# Fitting an antibody to a helical site on diaminopimelate decarboxylase

The site on this actinomycete diaminopimelate decarboxylase poses a mixed chemical problem: an aspartate and an arginine sit side by side among exposed nonpolar residues. An antibody Fv has to cover the greasy surface while compensating any charge it takes out of water. All structures and binding outcomes here are computed rather than measured.

Target sequence, possibly a single domain: MASMTWDTEFECVIRCYLPSLDMDAPLDPDLVLSAFGLDSIGMVGLIASLEQMYGVVFPDEELVPANFATPRAAWATVTSLIAADRLAG

Starting Fv: VH: QVQLVQSGAEVKKPGASVKVSCKASGYTFTSYKIEWVRQAPRQGLEWMGEIKPKNNFARLNQKFKDRVTMTRDTSTSTVYMELSSLRSEDTAVYYCARDTYEEGENYWGQGTLVTVSS VL: DIVMTQTPLSLSVTPGQPASISCRSSQSVLFTDGYHGLYWYLHKPGQPPQLLIYEISNRYSGVPDRFSGSGSGTDFTLKISRVEAEDVGVYYCMQLDPLFLTFGGGTKVEIK

Predicted complex (target, then binder):
């Protein structure tokens, strides 16, 4: 089970791709990112930003819409890759 | 055989910086992360962060985030940890280690004593 | 912020007698795929730290079977069934989190 708490840097990156989310509104884990301004171009940018920030590369099988539909899904996907990277020799 | 050899002991004044090196040999340098862990006399072990030599990506303990820089030089198979704005509580032995949390690969440098005294 | 609390801070043990070290984490060690990020290290004087136990209860290569780890959730225990002179040092639990590694405060084990 992935951690439900993300760090400040994750939140900042996500918010950069949500022009329709008020700055003082909480980032709800189940918030539908596309409903708050994340379009297909933004999705590519978000994925690239997460890869750079966490030093991971999303394999093609992880580049599915469900994995980036909400902050919870995106965080779970990122932490799964970080965990796998930590456990690889 | 895998070996991590660290730079020698350092004595520093408060407010200065120290840069500890860790030279790797016996394996493909860019294939494995390097962890940095310190042991202060009364504080125990403390993880400082890690670096991926392949892409120079570092992940740092939040406690040190604004004072620690981790870098590497692939031509010499060497990683560096630089700690700035030194305080007396930074007196510790600093270890580099090749990342293994499971069976098979758990390699540590010999340690570098950094003493911060006025 | 993850906090790892070890008890006791020190143990003085008659050779051949058992020792038990407790570790409590402020956060569950369970990952999404059932992986448990809880480890035990021994730091002997003059040596680098050495891994004893990975993923709660698995002994690292070369670690004697008198060492055993157990626990679940946030509460974990390292046991030494018969303490020997070579077991002297400071024992640390460590939590592996996706972003961070956090050590406990340590438990010093001595022979009396």
């Amino acid at each position: 089970m992935a951690s439900m708490t993300w760090d400040t840097e994750f939140e900042c990156v996500i918010r950069c791709y949500l022009p329709s989310l008020d700055m003082d509104a909480p980032l709800d884990p189940d918030l539908v990112l596309s409903a708050f301004g994340l379009d297909s171009i933004g999705m590519v940018g978000l994925i690239a930003s997460l890869e750079q920030m966490y030093g991971v590369v999303f394999p093609d099988e992880e580049l599915v819409p469900a994995n980036f539909a909400t902050p919870r899904a995106a965080w779970a996907t990122v932490t799964s890759l970080i965990a796998a990277d930590r456990l690889a020799g | 055989q895998v070996q991590l050899v660290q730079s020698g002991a350092e004595v520093k004044k408060p407010g200065a910086s120290v840069k500890v090196s860790c030279k790797a040999s016996g394996y493909t340098f860019t294939s494995y992360k390097i962890e940095w862990v310190r042991q202060a006399p009364r504080q125990g072990l403390e993880w400082m962060g890690e670096i991926k030599p392949k892409n120079n990506f570092a992940r740092l303990n939040q406690k040190f985030k604004d004072r620690v820089t981790m870098t590497r030089d692939t031509s010499t198979s060497t990683v560096y940890m630089e700690l700035s704005s030194l305080r007396s509580e930074d007196t510790a032995v600093y270890y580099c280690a090749r990342d293994t949390y499971e069976e098979g690969e758990n390699y540590w440098g010999q340690g570098t004593l950094v003493t911060v005294s006025s | 912020d993850i906090v790892m609390t070890q008890t006791p801070l020190s143990l003085s043990v008659t050779p051949g007698q058992p020792a038990s070290i407790s570790c409590r984490s402020s956060q569950s060690v369970l990952f999404t795929d059932g992986y448990h990020g809880l480890y035990w290290y021994l730091h002997k004087p003059g040596q680098p730290p050495q891994l004893l136990i990975y993923e709660i209860s698995n002994r690292y290569s070369g670690v004697p079977d008198r060492f055993s780890g157990s626990g679940s959730g946030t509460d974990f225990t390292l046991k030494i069934s018969r303490v020997e002179a070579e077991d002297v040092g400071v024992y640390y639990c460590m939590q592996l989190d996706p972003l961070f590694l956090t050590f406990g405060g340590g438990t010093k084990v001595e022979i009396k």

Numbering runs sequentially along each chain, without an antibody scheme. In the starting model, heavy E50 and K52 form salt bridges with target R86 and D85, respectively. Heavy F57 rests on target M53 to G55, and the light chain lines the target's last helix.

## 1. Heavy Y32->F, heavy E35->D, light D97->E

These substitutions seem to leave predicted affinity about intact, so the starting design remains the current lead. In CDR-H1, heavy F32 newly grazes target G89, while the shorter D35 loses a faint contact with target R86. In CDR-L3, light E97 keeps the hydrogen bond to target R86, plausibly because the backbone makes it.

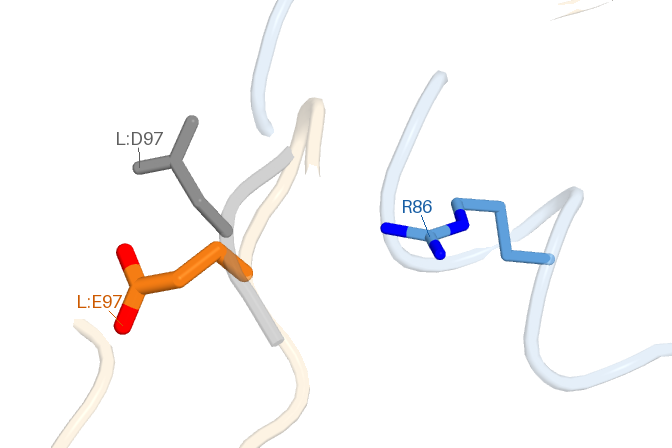
Light D97->E beside target R86, with the old side chain gray, the new one orange and the target blue. Dashes in these pictures mark polar contacts in a single prediction; only those that persist from model to model count as bonds in the text.

## 2. Light T32->L, light L96->A

Should the binder carry this pair, its affinity is predicted to fall. Light T32 in CDR-L1 has no steady contact, whereas light L96 in CDR-L3 lies against target R86. Alanine may give up that packing, but the variant cannot be placed reliably and neither substitution is isolated.

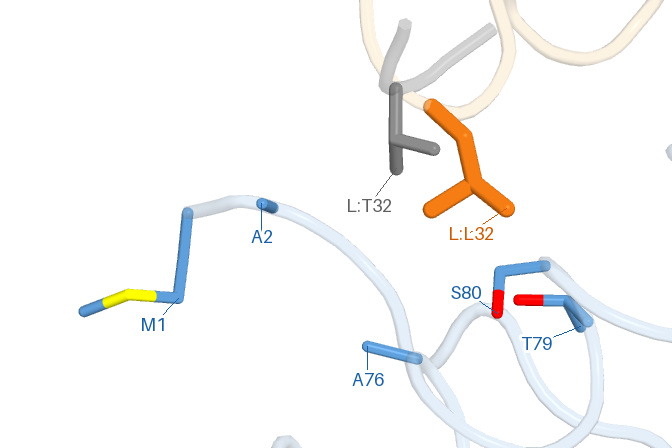
Light T32->L near target M1, A2, A76, T79 and S80.

## 3. Heavy S31->T, heavy R59->Q, light Y35->E

Under these substitutions, computed affinity moves downward. In the current lead, heavy S31 brushes target G89, heavy R59 in CDR-H2 sits near the like-charged target R86, and light Y35 in CDR-L1 covers target L87. Replacing a ring with a carboxylate beside leucine could be costly, though no dependable pose confirms it.

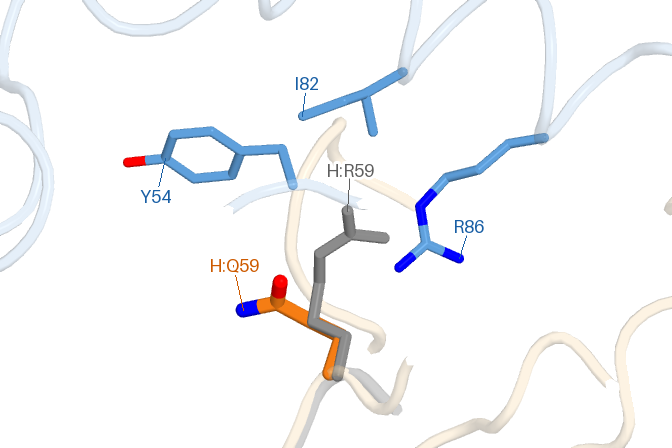
Heavy R59->Q with target Y54, I82 and R86.

## 4. Heavy F57->H, light P98->E

What this pair does to modelled binding is weaken it. Heavy F57 in CDR-H2 covers target M53, Y54 and G55, and light P98 in CDR-L3 meets target T79 and I82. Both replacements are more polar and probably suit these patches less, although their contacts remain uncertain.

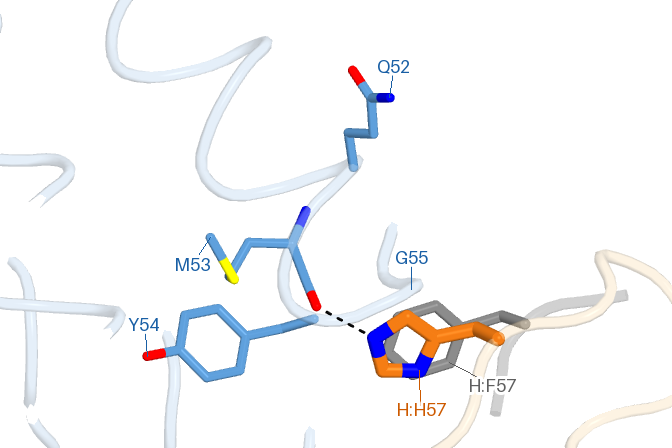
Heavy F57->H beside target Q52, M53, Y54 and G55.

## 5. Heavy G104->I, light T32->S

For this pair, the predicted call is worse. Neither heavy G104 in CDR-H3 nor light T32 touches the target steadily, and the variant has no trustworthy pose. The contacts do not explain the loss.

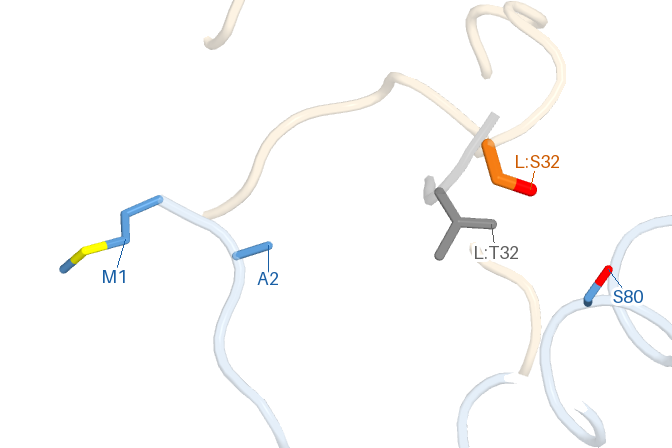
Light T32->S near target M1, A2 and S80.

## 6. Light Y35->W, light P98->N

Together these seem to diminish predicted affinity. Tryptophan adds bulk where light Y35 meets target L87, and asparagine removes the rigid proline ring lying against target T79 and I82. Either could disturb the fit, but the new geometry is unresolved.

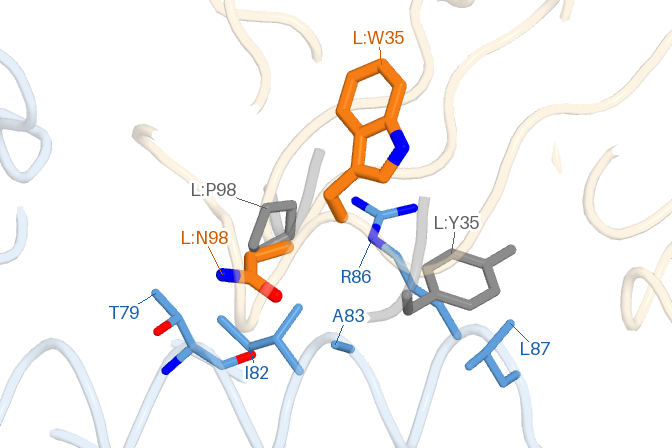
Light P98->N and Y35->W with target T79, I82, A83, R86 and L87.

## 7. Heavy E105->M

Should the binder carry heavy E105->M, its affinity is expected to fall. This CDR-H3 glutamate has no stable target contact, and the variant cannot be positioned with confidence. An indirect effect on loop shape or charge is possible, but the contacts offer no explanation.

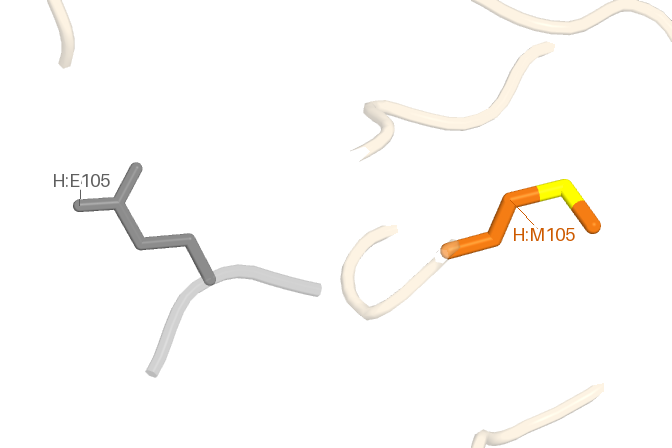
Heavy E105->M laid onto the earlier pose, with no target residue close enough to draw.

## 8. Heavy S31->Q, heavy K33->W, light P98->W

Under these three, predicted affinity hardly moves, and the starting design stays. Heavy Q31 skims the target's C-terminal end. Heavy W33 replaces a positive charge near target R86 with a hydrogen bond to target D85, and light W98 extends its packing to target W75.

The pose shifts, however, adding contacts elsewhere while losing the salt bridge from heavy K65 to target E9 and the packing of light Y35 against target L87. Gains and losses appear to cancel.

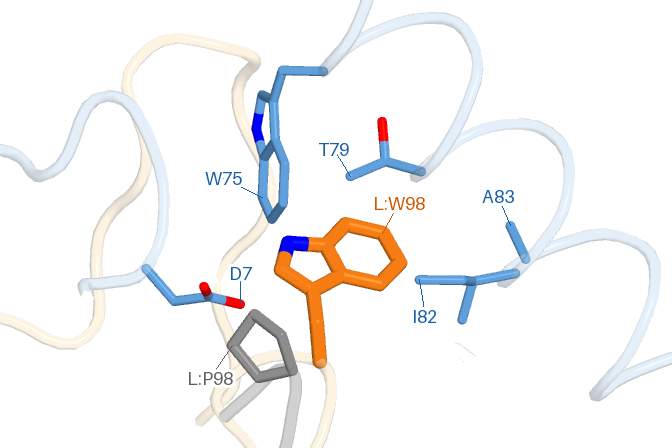
Light P98->W near target D7, W75, T79, I82 and A83, with the old binder laid onto the new pose.

## 9. Heavy K33->H

What heavy K33->H does to predicted binding is strengthen it, and this variant becomes the current lead. The CDR-H1 lysine holds a positive charge close to target R86, whereas the mostly neutral histidine settles against target D85. Relief of repulsion and added packing are the likely reasons.

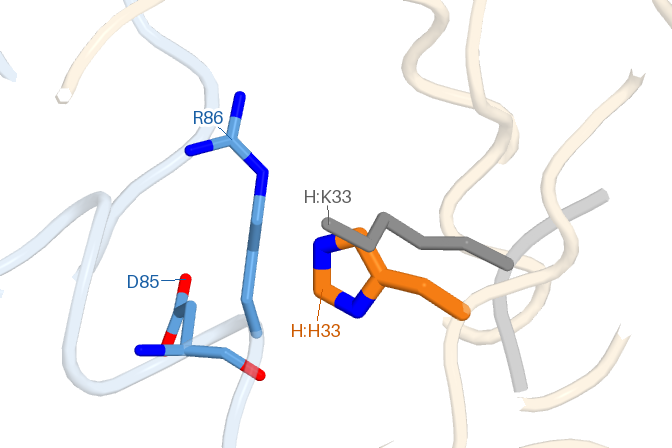
Heavy K33->H beside target D85 and R86.

## 10. Light G34->L, light L96->H, light D97->P

The computed call on this trio is far worse. Light G34 in CDR-L1 has no steady contact, but light L96 leans on target R86 and the light D97 backbone hydrogen-bonds to it. Losing glycine and adding proline both restrict backbone geometry and may distort these loops. Without a reliable pose, that remains conjecture.

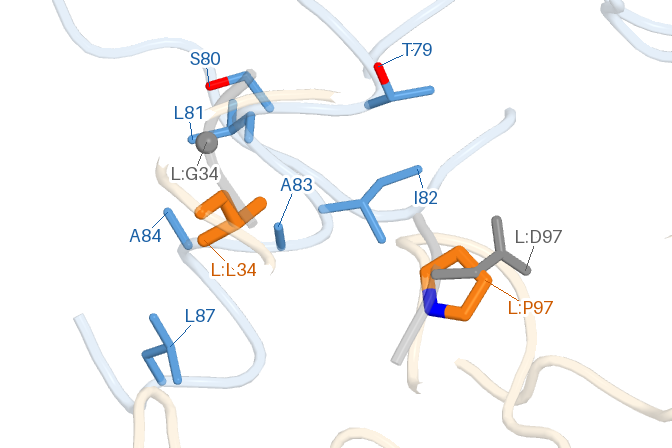
Light G34->L and D97->P laid onto the earlier pose, near target T79 to A84 and L87.

## 11. Heavy H33->K, heavy E35->Y, light F31->V

This set seems to diminish predicted affinity sharply. Restoring lysine undoes the favorable histidine at target D85. Heavy E35 only grazes target R86, as light F31 does target A2, yet tyrosine removes an acid near the arginine and might crowd it. No convincing pose emerges to separate these effects.

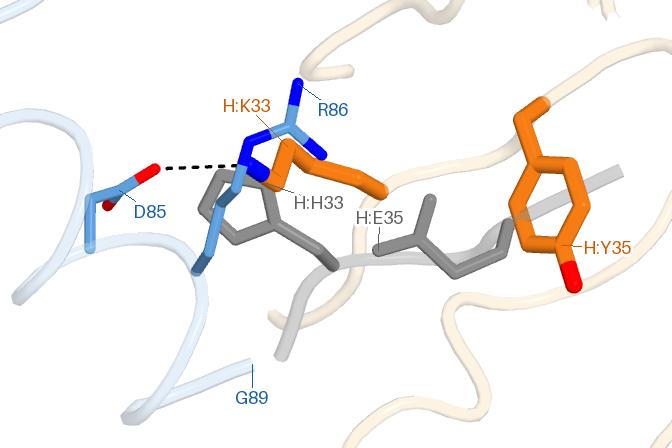
Heavy H33->K and E35->Y with target D85, R86 and G89.

## 12. Heavy D99->N, light F100->T

Should the binder carry both, its affinity is predicted to rise, and both enter the current lead. In CDR-L3, light T100 makes a backbone hydrogen bond to target R86, which the phenylalanine only brushed. In CDR-H3, heavy N99 trades a faint contact with target R86 for one with target G89.

Heavy H33 gains a hydrogen bond to target D85 and packing against target G89, while light L96 and L99 lose contacts with target R86. The benefit may lie in this rearrangement, and neither substitution can claim it alone.

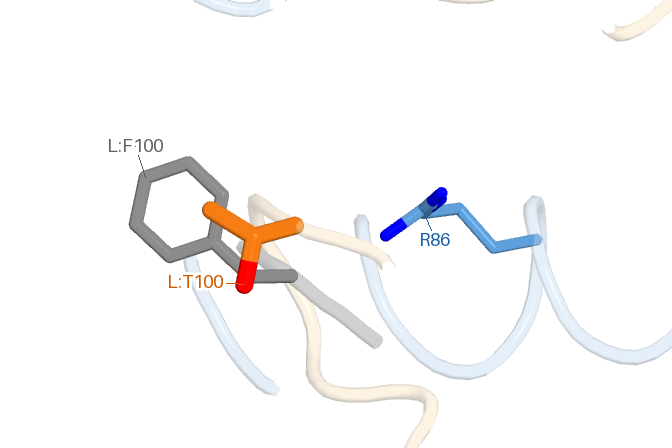
Light F100->T beside target R86.

## 13. Heavy E102->Y

Under heavy E102->Y, modelled affinity stays about level, and the glutamate is kept. Both residues at this CDR-H3 position lie against target L87, but the tyrosine variant lacks the backbone-to-backbone hydrogen bond with it. New packing between light T32 and target A83 may compensate.

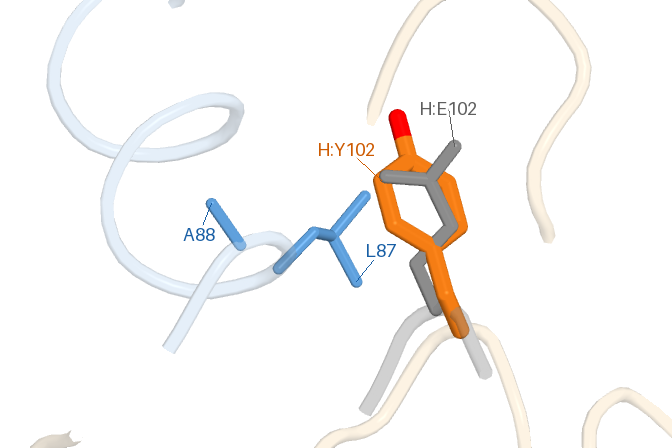
Heavy E102->Y with target L87 and A88.

## 14. Light L99->D

What light L99->D does to computed binding is weaken it. The CDR-L3 leucine nestles against target Y54 and W75, while aspartate merely skims target R86. The salt bridge from heavy K65 to target E9 also disappears. This aromatic patch apparently prefers a nonpolar partner, even with an arginine nearby.

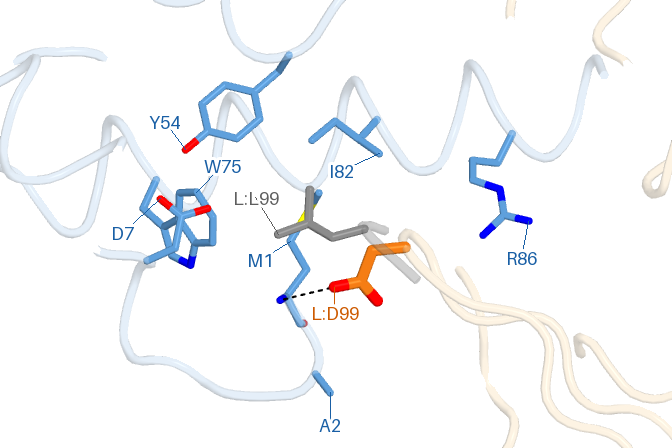
Light L99->D with target residues including Y54, W75, I82 and R86.

## 15. Heavy Y101->P, heavy G104->I, light L101->T

For these three, the predicted call is better, and all join the current lead. Light T101 in CDR-L3 hydrogen-bonds to target R86, which leucine scarcely reached. Heavy P101 in CDR-H3 stays against target L87 but loses tyrosine's backbone hydrogen bond, and heavy I104, like the glycine, has no steady contact.

Heavy T100 moves from target A88 to G89 and heavy K52 adds packing against target D85, while heavy H33 and light P98 lose hydrogen bonds. A new polar partner for the arginine and a stiffer CDR-H3 may both help, but their shares are unknown.

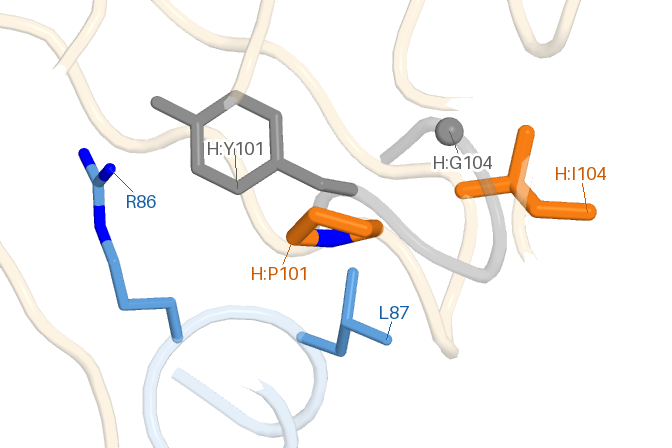
Heavy Y101->P and G104->I with target R86 and L87.

## 16. Light T32->S

Light T32->S seems to leave predicted affinity essentially intact and is not carried forward. Both side chains just graze target S80, so the methyl group appears dispensable. Each substitution from variant 5 has now been tolerated, suggesting that the earlier loss depends on their pairing or the surrounding sequence.

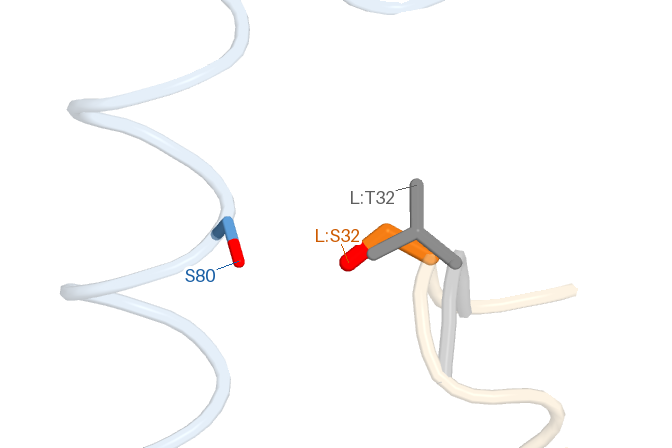
Light T32->S beside target S80.

## 17. Heavy R59->E

Under heavy R59->E, predicted affinity moves downward. Although the arginine sits near target R86, it also hydrogen-bonds to the backbone of target Y54. Glutamate cannot donate that bond and finds no steady partner. Heavy E35 gains a salt bridge to target R86, but packing against target D85 and W75 is lost. The arginine's contribution seems to outweigh its repulsion.

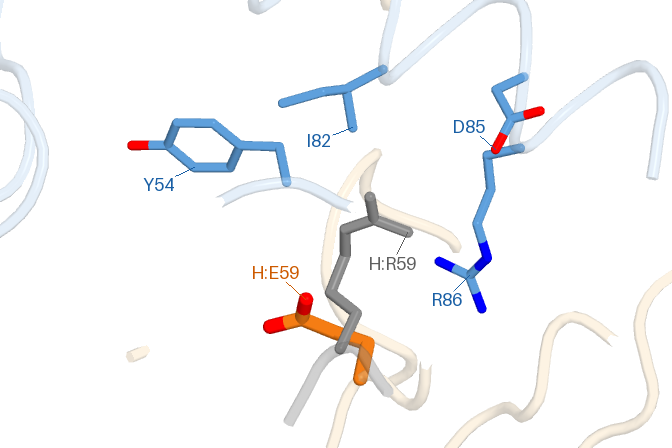
Heavy R59->E with target Y54, I82, D85 and R86.

## 18. Heavy T100->E

Under heavy T100->E, computed affinity drops, and the current lead stands. The CDR-H3 threonine fits against target G89 and hydrogen-bonds to its backbone, whereas glutamate only brushes target A88 and G89. Heavy K52 and E102 also lose some packing. A long acid lacking the hydroxyl probably fits this chain end poorly.

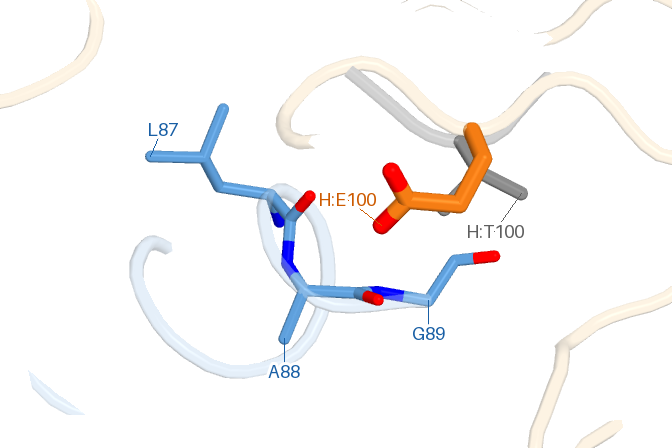
Heavy T100->E near target L87, A88 and G89.

## The resulting design

Variant 15 is the best overall, carrying heavy K33->H, D99->N, Y101->P and G104->I with light F100->T and L101->T. It is predicted to bind far better than the start, with moderate confidence in the modelled interface.

Final Fv: VH: QVQLVQSGAEVKKPGASVKVSCKASGYTFTSYHIEWVRQAPRQGLEWMGEIKPKNNFARLNQKFKDRVTMTRDTSTSTVYMELSSLRSEDTAVYYCARNTPEEIENYWGQGTLVTVSS VL: DIVMTQTPLSLSVTPGQPASISCRSSQSVLFTDGYHGLYWYLHKPGQPPQLLIYEISNRYSGVPDRFSGSGSGTDFTLKISRVEAEDVGVYYCMQLDPLTTTFGGGTKVEIK

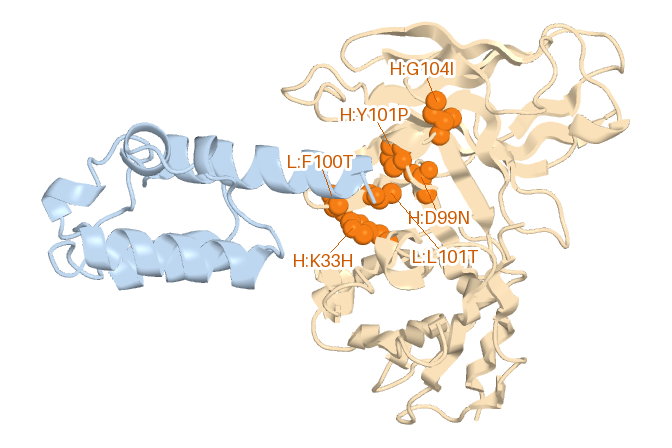
The final complex, with the target pale blue, the binder pale orange and side chains that differ from the start as orange spheres.

## What this target wants

The predictions favor acidic and neutral polar partners around target R86: heavy E50, light T101 and the CDR-L3 backbone. Beside target D85, they favor histidine over lysine at heavy 33, with heavy K52 supplying the salt bridge. At target G89, they prefer the small hydroxyl-bearing heavy T100 to glutamate.

Around this polar center, the favored designs keep nonpolar cover: heavy F57 on target M53 to G55, light L99 on target W75, light P98 on target I82 and A83, and light F31, light Y35 and heavy P101 on target L87. Only light L99 is tested alone among these.

The predictions argue against placing acids on these nonpolar patches, and against reversing a charge merely because a like charge is near. Heavy R59 neighbors target R86 but also bonds to the target backbone, and the models favor keeping it.